# Tuning a minibinder against methylmalonyl-CoA epimerase

The surface of bacterial methylmalonyl-CoA epimerase covered by this 93-residue helical minibinder combined short helices, strands and loops, with charged side chains bordering nonpolar patches. Every structure and binding effect described here was computed rather than measured.

Target sequence: MIAIDALSHVGIVVPDLETASTLFAQRFGCRVSAPIDVPEQGLRMVYVNLGAAAIELMAPTRADSPIAKFLERNPAGGLHHIAFTVDNAYSAAAEAAREGLRILGAGEPRPGHHGRPIFFLNPRDVLGTLVEVEEHVPTKNSDAARNLSGVDLK

Starting binder sequence: GEELSAEELRRRYLAAFESGDEDEMRKYARAAANLAASLYIKHSGDKGEDAEKEHKRIVNNYLEEAEEDKDAFYFLFFYELASLEKAIEAADQ

Predicted starting complex, target first:
């Protein structure tokens, strides 16, 4: 059994980041971060703060961005991925493999943006949904580090 | 040959995908898979014969994904590869 701890975030691809940010800030009254550039992926993003979880709004900045193909198929945008936290990503990955859930890429965890291990499950094994599994640090120091970095909300 | 970045491989794969050139798509998918495998091995610290076996396993896993769904491969793989490349660079600081 893969012991999911919590929902970390939901990634949403949008055609226009400013319009999406305004929607969440003004229509839904959410706290929305300043824009964050991710030039290596050709995208710009914001975090929508929802307490223990967040929404990652992502828009392409170049036609060769990996998410630009998502928008070609879904011009209005849409749900891209869901991320869960676990206590230990390597233990979760081993259990996923034992249960026949395929892990994308190398078939094993790799470092995420914050340095902690992450992996993605093959959507064909999880009802067509791109599921990210990320290791959390269950300490207050980790929460403080996330709060001090606008990029590390997730 | 020349060692291409994840960004350049993405551009070349995208160009091949849009032109319907499946031979070029496979070429750049294999190059991207080899880059990903090298990054995983560098991060793991595996050496020698164990590293060679793991490298081949990783490449085969990536290429299986590419043949299974070319649209999903472009979207999922290059999203992951760019993130992996940056994460490894940060860890080396």
């Amino acid at each position: 059994m893969i012991a999911i701890d919590a929902l970390s975030h939901v990634g949403i691809v949008v055609p226009d980041l400013e319009t999406a940010s305004t929607l969440f800030a003004q229509r839904f009254g959410c706290r929305v971060s300043a824009p964050i550039d991710v030039p290596e992926q050709g995208l710009r993003m914001v975090y929508v703060n929802l307490g223990a979880a967040a929404i990652e709004l992502m828009a392409p900045t170049r036609a060769d961005s990996p998410i630009a193909k998502f928008l070609e198929r879904n011009p209005a945008g849409g749900l891209h991925h869901i991320a869960f936290t676990v206590d230990n990503a390597y233990s979760a990955a081993a259990e996923a493999a034992r249960e026949g859930l395929r892990i994308l890429g190398a078939g094993e965890p790799r470092p995420g943006h914050h340095g902690r291990p992450i992996f993605f499950l093959n959507p064909r094994d999880v009802l067509g949904t791109l599921v990210e599994v990320e290791e959390h640090v269950p300490t207050k120091n980790s929460d403080a580090a996330r709060n001090l970095s606008g990029v590390d909300l997730k | 040959g020349e060692e291409l970045s994840a960004e350049e491989l993405r551009r070349r794969y995208l160009a091949a995908f849009e032109s319907g050139d499946e031979d070029e798509m496979r070429k750049y998918a294999r190059a991207a898979a080899n880059l990903a495998a090298s990054l995983y091995i560098k991060h793991s610290g595996d050496k020698g014969e164990d590293a060679e076996k793991e490298h081949k396993r990783i490449v085969n896993n990536y290429l299986e994904e590419a043949e299974e769904d070319k649209d999903a491969f472009y979207f999922l793989f290059f999203y992951e590869l760019a993130s992996l490349e940056k994460a490894i660079e940060a860890a080396d600081q």

The binder's first helix lay along the target from Arg62 to Lys69, while its second and third faced the stretch from Arg102 to Pro111. Its fourth helix reached the target's Gln41, His80, Leu104 and Leu130. All mutations were in the binder, and each step began from the running best, initially this design.

## Step 1

With Glu18 to Asp and Tyr79 to Gln, the binder was predicted to associate less readily. Glu18 had formed a salt bridge with the target's Lys69, and Tyr79 had rested against its Gln41 and His80. The variant could not be placed reliably, so neither mutation could be singled out.

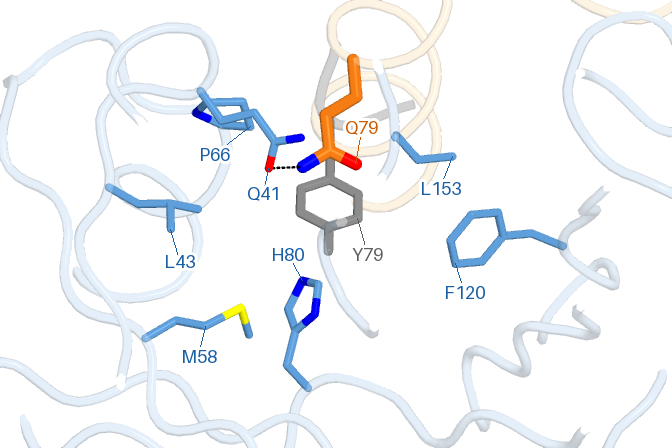
Tyr79 to Gln near the target's Gln41 and His80, with the old side chain gray, the new one orange and target residues blue. These views use one predicted model apiece and draw its polar contacts as dashes; the text follows the consensus of the predictions, so the two can differ.

## Step 2

Phe75 to Leu and Leu84 to Asp had an unfavorable computed effect on binding. Phe75 had packed against the target's Phe70 and His80, and Leu84 against its Arg110. No trustworthy complex emerged, though losing a ring or introducing a charge could each have disturbed that packing.

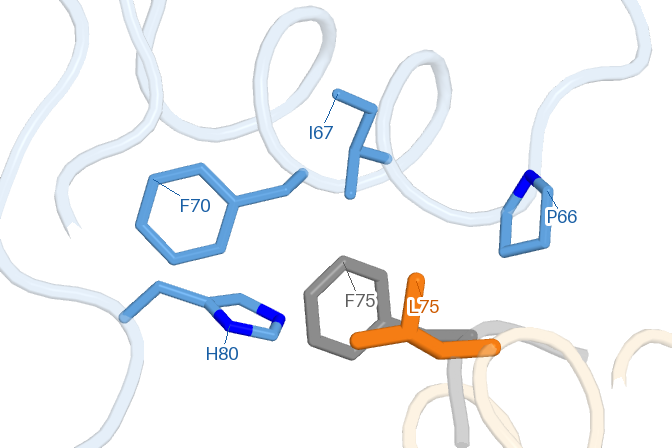
Phe75 to Leu beside the target's Pro66, Ile67, Phe70 and His80.

## Step 3

Ala82 to Thr and Lys86 to Ala left the predicted interaction about the same, and were not kept. Ala82 had sat against the target's Gln41, which threonine only grazed. Ala86 touched the target's Glu40 as lysine had, suggesting that the charge contributed little.

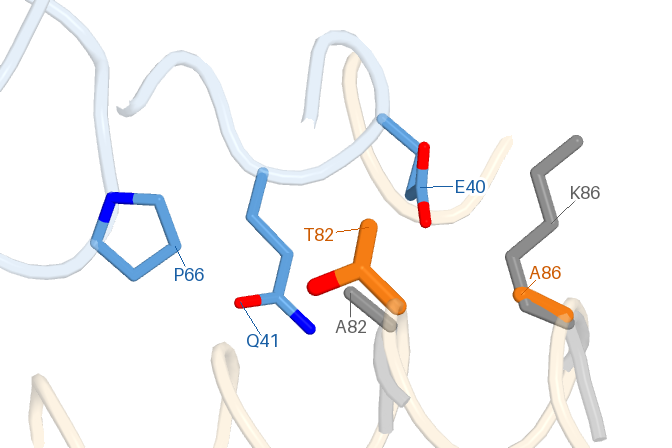
Ala82 to Thr and Lys86 to Ala, with the target's Glu40, Gln41 and Pro66.

## Step 4

With Ser44 to Lys, the binder was predicted to associate more readily, and this became the running best. Serine, in the second helix, had made no lasting contact. Lysine reached the target's Glu108 and formed a salt bridge, the likely source of the gain.

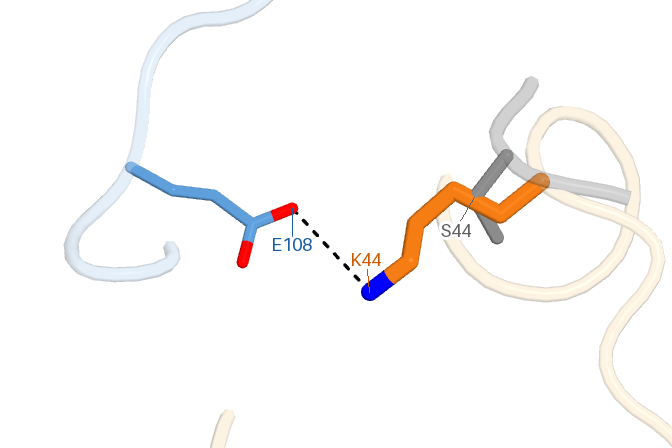
Ser44 to Lys opposite the target's Glu108.

## Step 5

Glu54 to Gln, Asn61 to Arg, Leu76 to Ile and Leu84 to Phe were roughly neutral for predicted binding, and were dropped. Gln54 removed a like charge near the target's Glu108, and Arg61 extended backbone hydrogen bonding from the target's Gly105 to Ile103. Ile76 and Phe84 largely preserved the old packing. However, the binder's Arg57 lost its salt bridge to Glu108, so gains and losses may have cancelled.

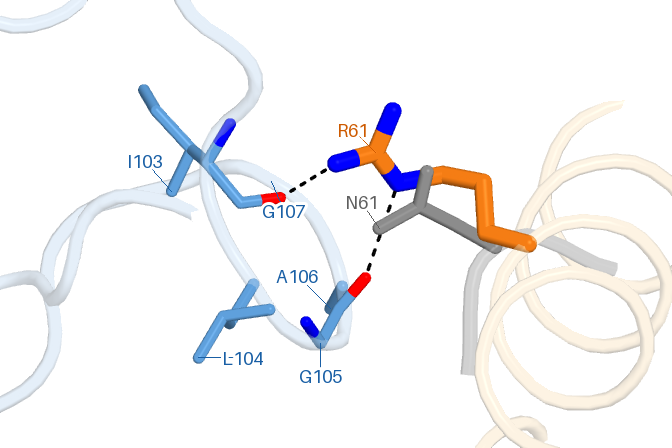
Asn61 to Arg along the target loop from Ile103 to Gly107.

## Step 6

With Tyr79 to Glu, the modelled interaction weakened sharply. Tyrosine had packed against the target's Gln41 and hydrogen-bonded to it through the backbone, whereas the variant found no dependable placement. A negative charge was probably unwelcome here, perhaps because the target's Glu40 lay nearby.

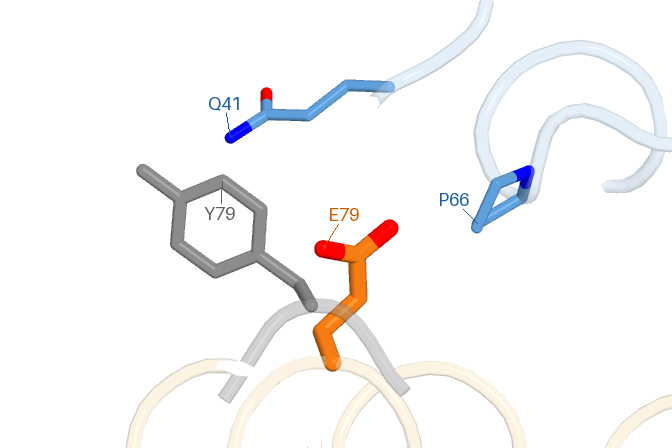
Tyr79 to Glu near the target's Gln41 and Pro66.

## Step 7

With Ala72 to Leu, Leu76 to Ile, Phe78 to Val and Tyr79 to Gln, the binder was predicted to associate more readily, and all four were carried forward. Where alanine had made no steady contact, Leu72 met the target's nonpolar Leu104, Pro123 and Leu130. Ile76 still touched the target's Leu104 and Phe120, Val78 added Gln41 to its Pro66 contact, and Gln79 hydrogen-bonded to Gln41.

The new leucine packing was an attractive explanation, but was never isolated. Glutamine at 79, part of the setback in step 1, was acceptable in this company.

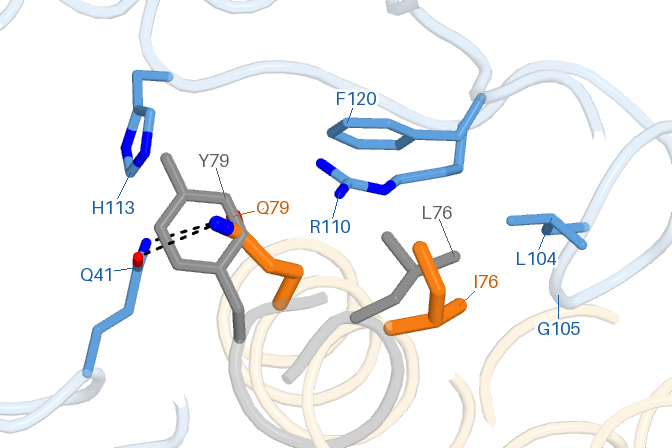
Tyr79 to Gln and Leu76 to Ile, with the target's Gln41, Leu104 and Phe120.

## Step 8

Leu14 to Arg and Leu72 to Tyr were strongly unfavorable for predicted binding. Arg14 gained a hydrogen bond to the backbone of the target's Ala63 but gave up leucine's contact with Lys69, which also lost its salt bridge to the binder's Glu18. Tyr72 kept only Pro123 of the target's nonpolar patch. Charge repulsion from Lys69 and a poorly fitting ring were both plausible causes.

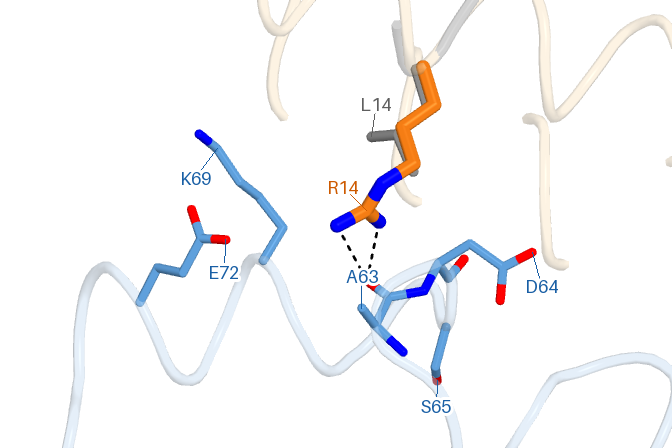
Leu14 to Arg beside the target's Ala63, Asp64 and Lys69.

## Step 9

Tyr74 to Ile and Leu84 to His greatly weakened the computed interaction. Tyr74 had lain against the target's Pro66 and hydrogen-bonded to the backbone of its Asp64. Isoleucine, shorter and lacking a hydroxyl, merely brushed the proline. His84 made no lasting contact, but Leu84 had by then been marginal too, making the tyrosine the likelier loss.

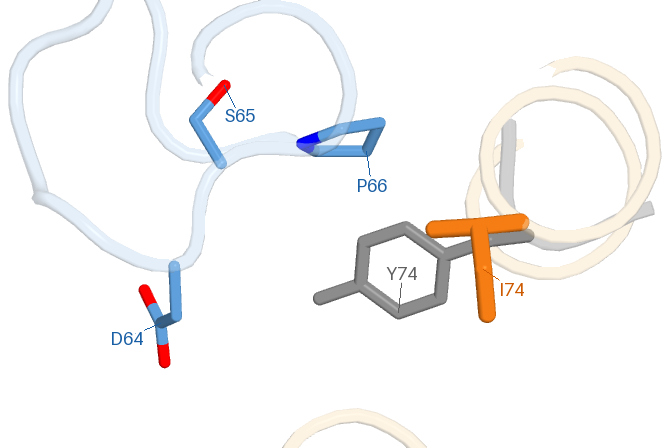
Tyr74 to Ile against the target's Asp64, Ser65 and Pro66.

## Step 10

With Leu14 to Ala, the binder was predicted to associate about as readily, so leucine stayed. Alanine still touched the target's Asp64 but no longer reached Lys69. That packing therefore seemed dispensable, and its loss alone was unlikely to explain step 8.

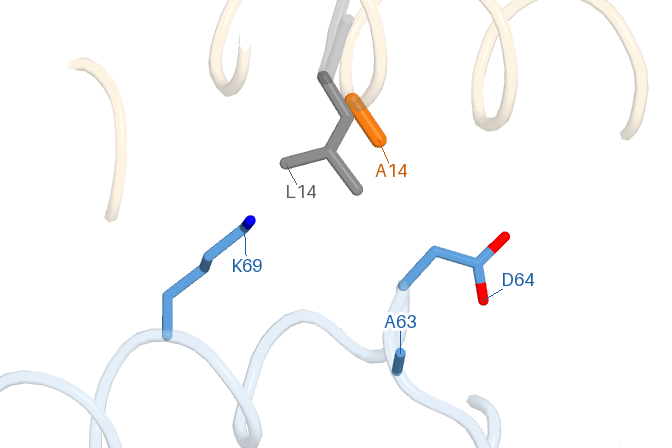
Leu14 to Ala near the target's Ala63, Asp64 and Lys69.

## Step 11

Glu18 to Asp and Tyr40 to Val had a favorable computed effect on binding, and both were kept. Asp18 retained the salt bridge to the target's Lys69. Val40 surrendered tyrosine's hydrogen bonds to the target's Glu108 and Pro109 backbone, and scarcely reached the surface. The binder's Gln79 picked up a hydrogen bond to the target's Arg110, but the contacts did not really explain the gain.

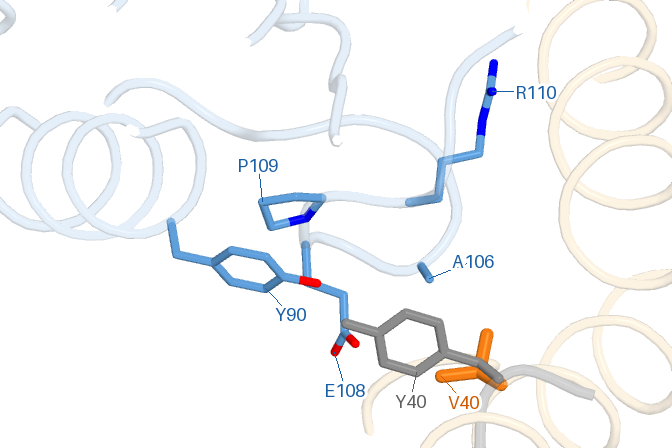
Tyr40 to Val facing the target's Ala106, Glu108, Pro109 and Arg110.

## Step 12

Phe17 to Leu and Ala87 to Gln strengthened the predicted interaction, giving a new running best. Leu17 packed against the target's Lys69 as phenylalanine had. Gln87 kept alanine's contact with the target's Pro111 and took over hydrogen bonding to Arg110 as the binder's Gln79 let go. The longer amide may have helped secure this end of the fourth helix, though it was not tested alone.

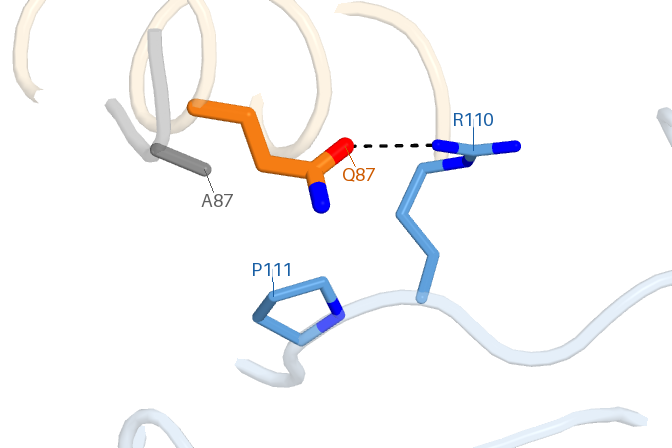
Ala87 to Gln beside the target's Arg110 and Pro111.

## Step 13

With Asn61 to Phe, Ile76 to Thr, Glu80 to Ile and Lys86 to Arg, the binder was predicted to associate far less readily. No credible complex was obtained. Asn61 had hydrogen-bonded to the target backbone at Ile103 and Gly105, and Glu80 at Ala106, which nonpolar side chains could not do. Threonine also brought a hydroxyl to where Ile76 had met the target's Leu104 and Phe120. Lys86 had made no steady contact.

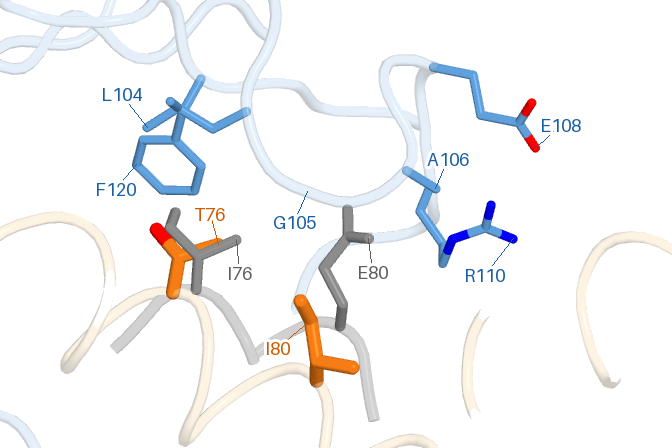
Glu80 to Ile and Ile76 to Thr, laid onto the earlier design's pose, near the target's Leu104, Gly105, Ala106 and Phe120.

## Step 14

Phe75 to Lys and Glu80 to Leu were highly unfavorable for predicted binding, again leaving the placement uncertain. Phe75 had nestled among the target's Pro66, His80 and Phe120, probably a poor home for a charge. Leucine at 80 could not reproduce glutamate's hydrogen bond to the target's Ala106. Either could have been responsible.

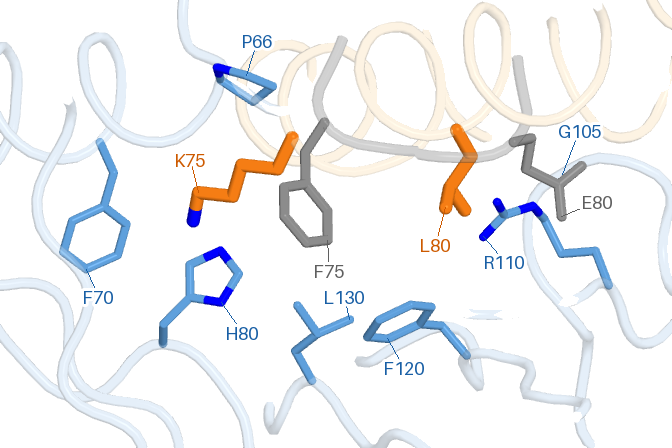
Phe75 to Lys and Glu80 to Leu, with the target's Pro66, His80, Gly105 and Phe120.

## Step 15

Ala66 to Asn weakened the modelled interaction and was discarded. Neither side chain made steady contact with the target, although the binder's Tyr62 lost its packing against the target's Ala106. Asparagine suits helices less well than alanine and may have unsettled the third helix, but the contacts gave no direct explanation.

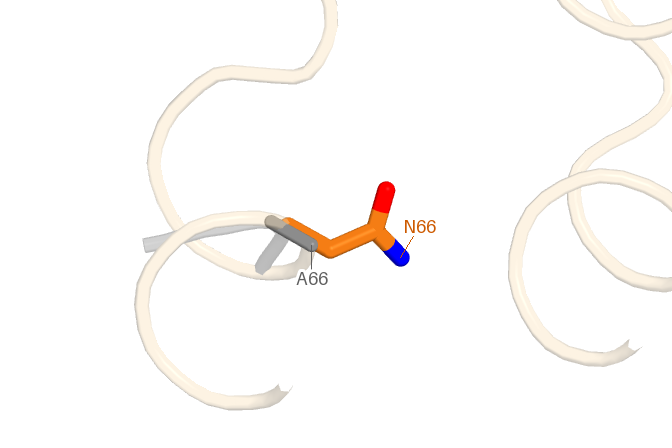
Ala66 to Asn, with no target residue close enough to be drawn.

## What this target wants from a binder

The best design came from step 12 and carried the mutations of steps 4, 7, 11 and 12. Its interface was modelled with confidence, and it was predicted to bind far better than the start.

Final binder sequence: GEELSAEELRRRYLAALDSGDEDEMRKYARAAANLAASLVIKHKGDKGEDAEKEHKRIVNNYLEEAEEDKDLFYFIFVQELASLEKQIEAADQ

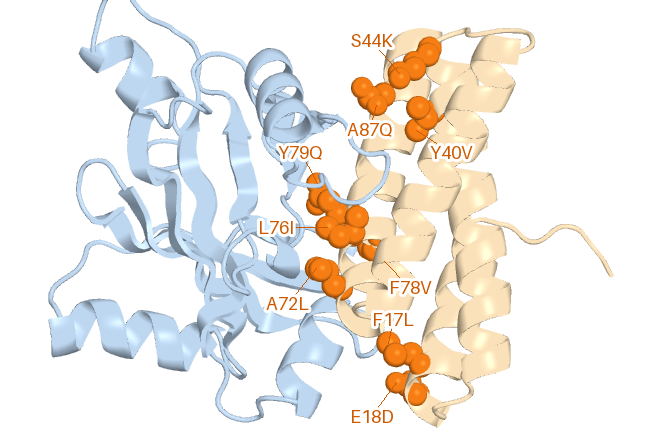
The whole final complex, with the target pale blue, the binder pale orange and side chains that differ from the start as orange spheres.

The predictions favored a fourth helix with aliphatic side chains at 72 and 76 against the target's Leu104 patch, phenylalanine at 75 by the target's His80 and Phe120, and tyrosine at 74 on its Pro66. They also favored polar partners for the target's backbone from Ile103 to Ala106, supplied by the binder's Asn61 and Glu80, and glutamines at 79 and 87 for the target's Gln41 and Arg110. At the rim, they favored lysine at 44 opposite the target's Glu108 and retained an acid at 18 opposite its Lys69.

The clearest things to avoid were glutamate at binder position 79 and asparagine at 66, each tested alone. Replacing the rings at 74 or 75, making 80 nonpolar, and pairing arginine at 14 with tyrosine at 72 were also disfavored, though only ever as combined mutations.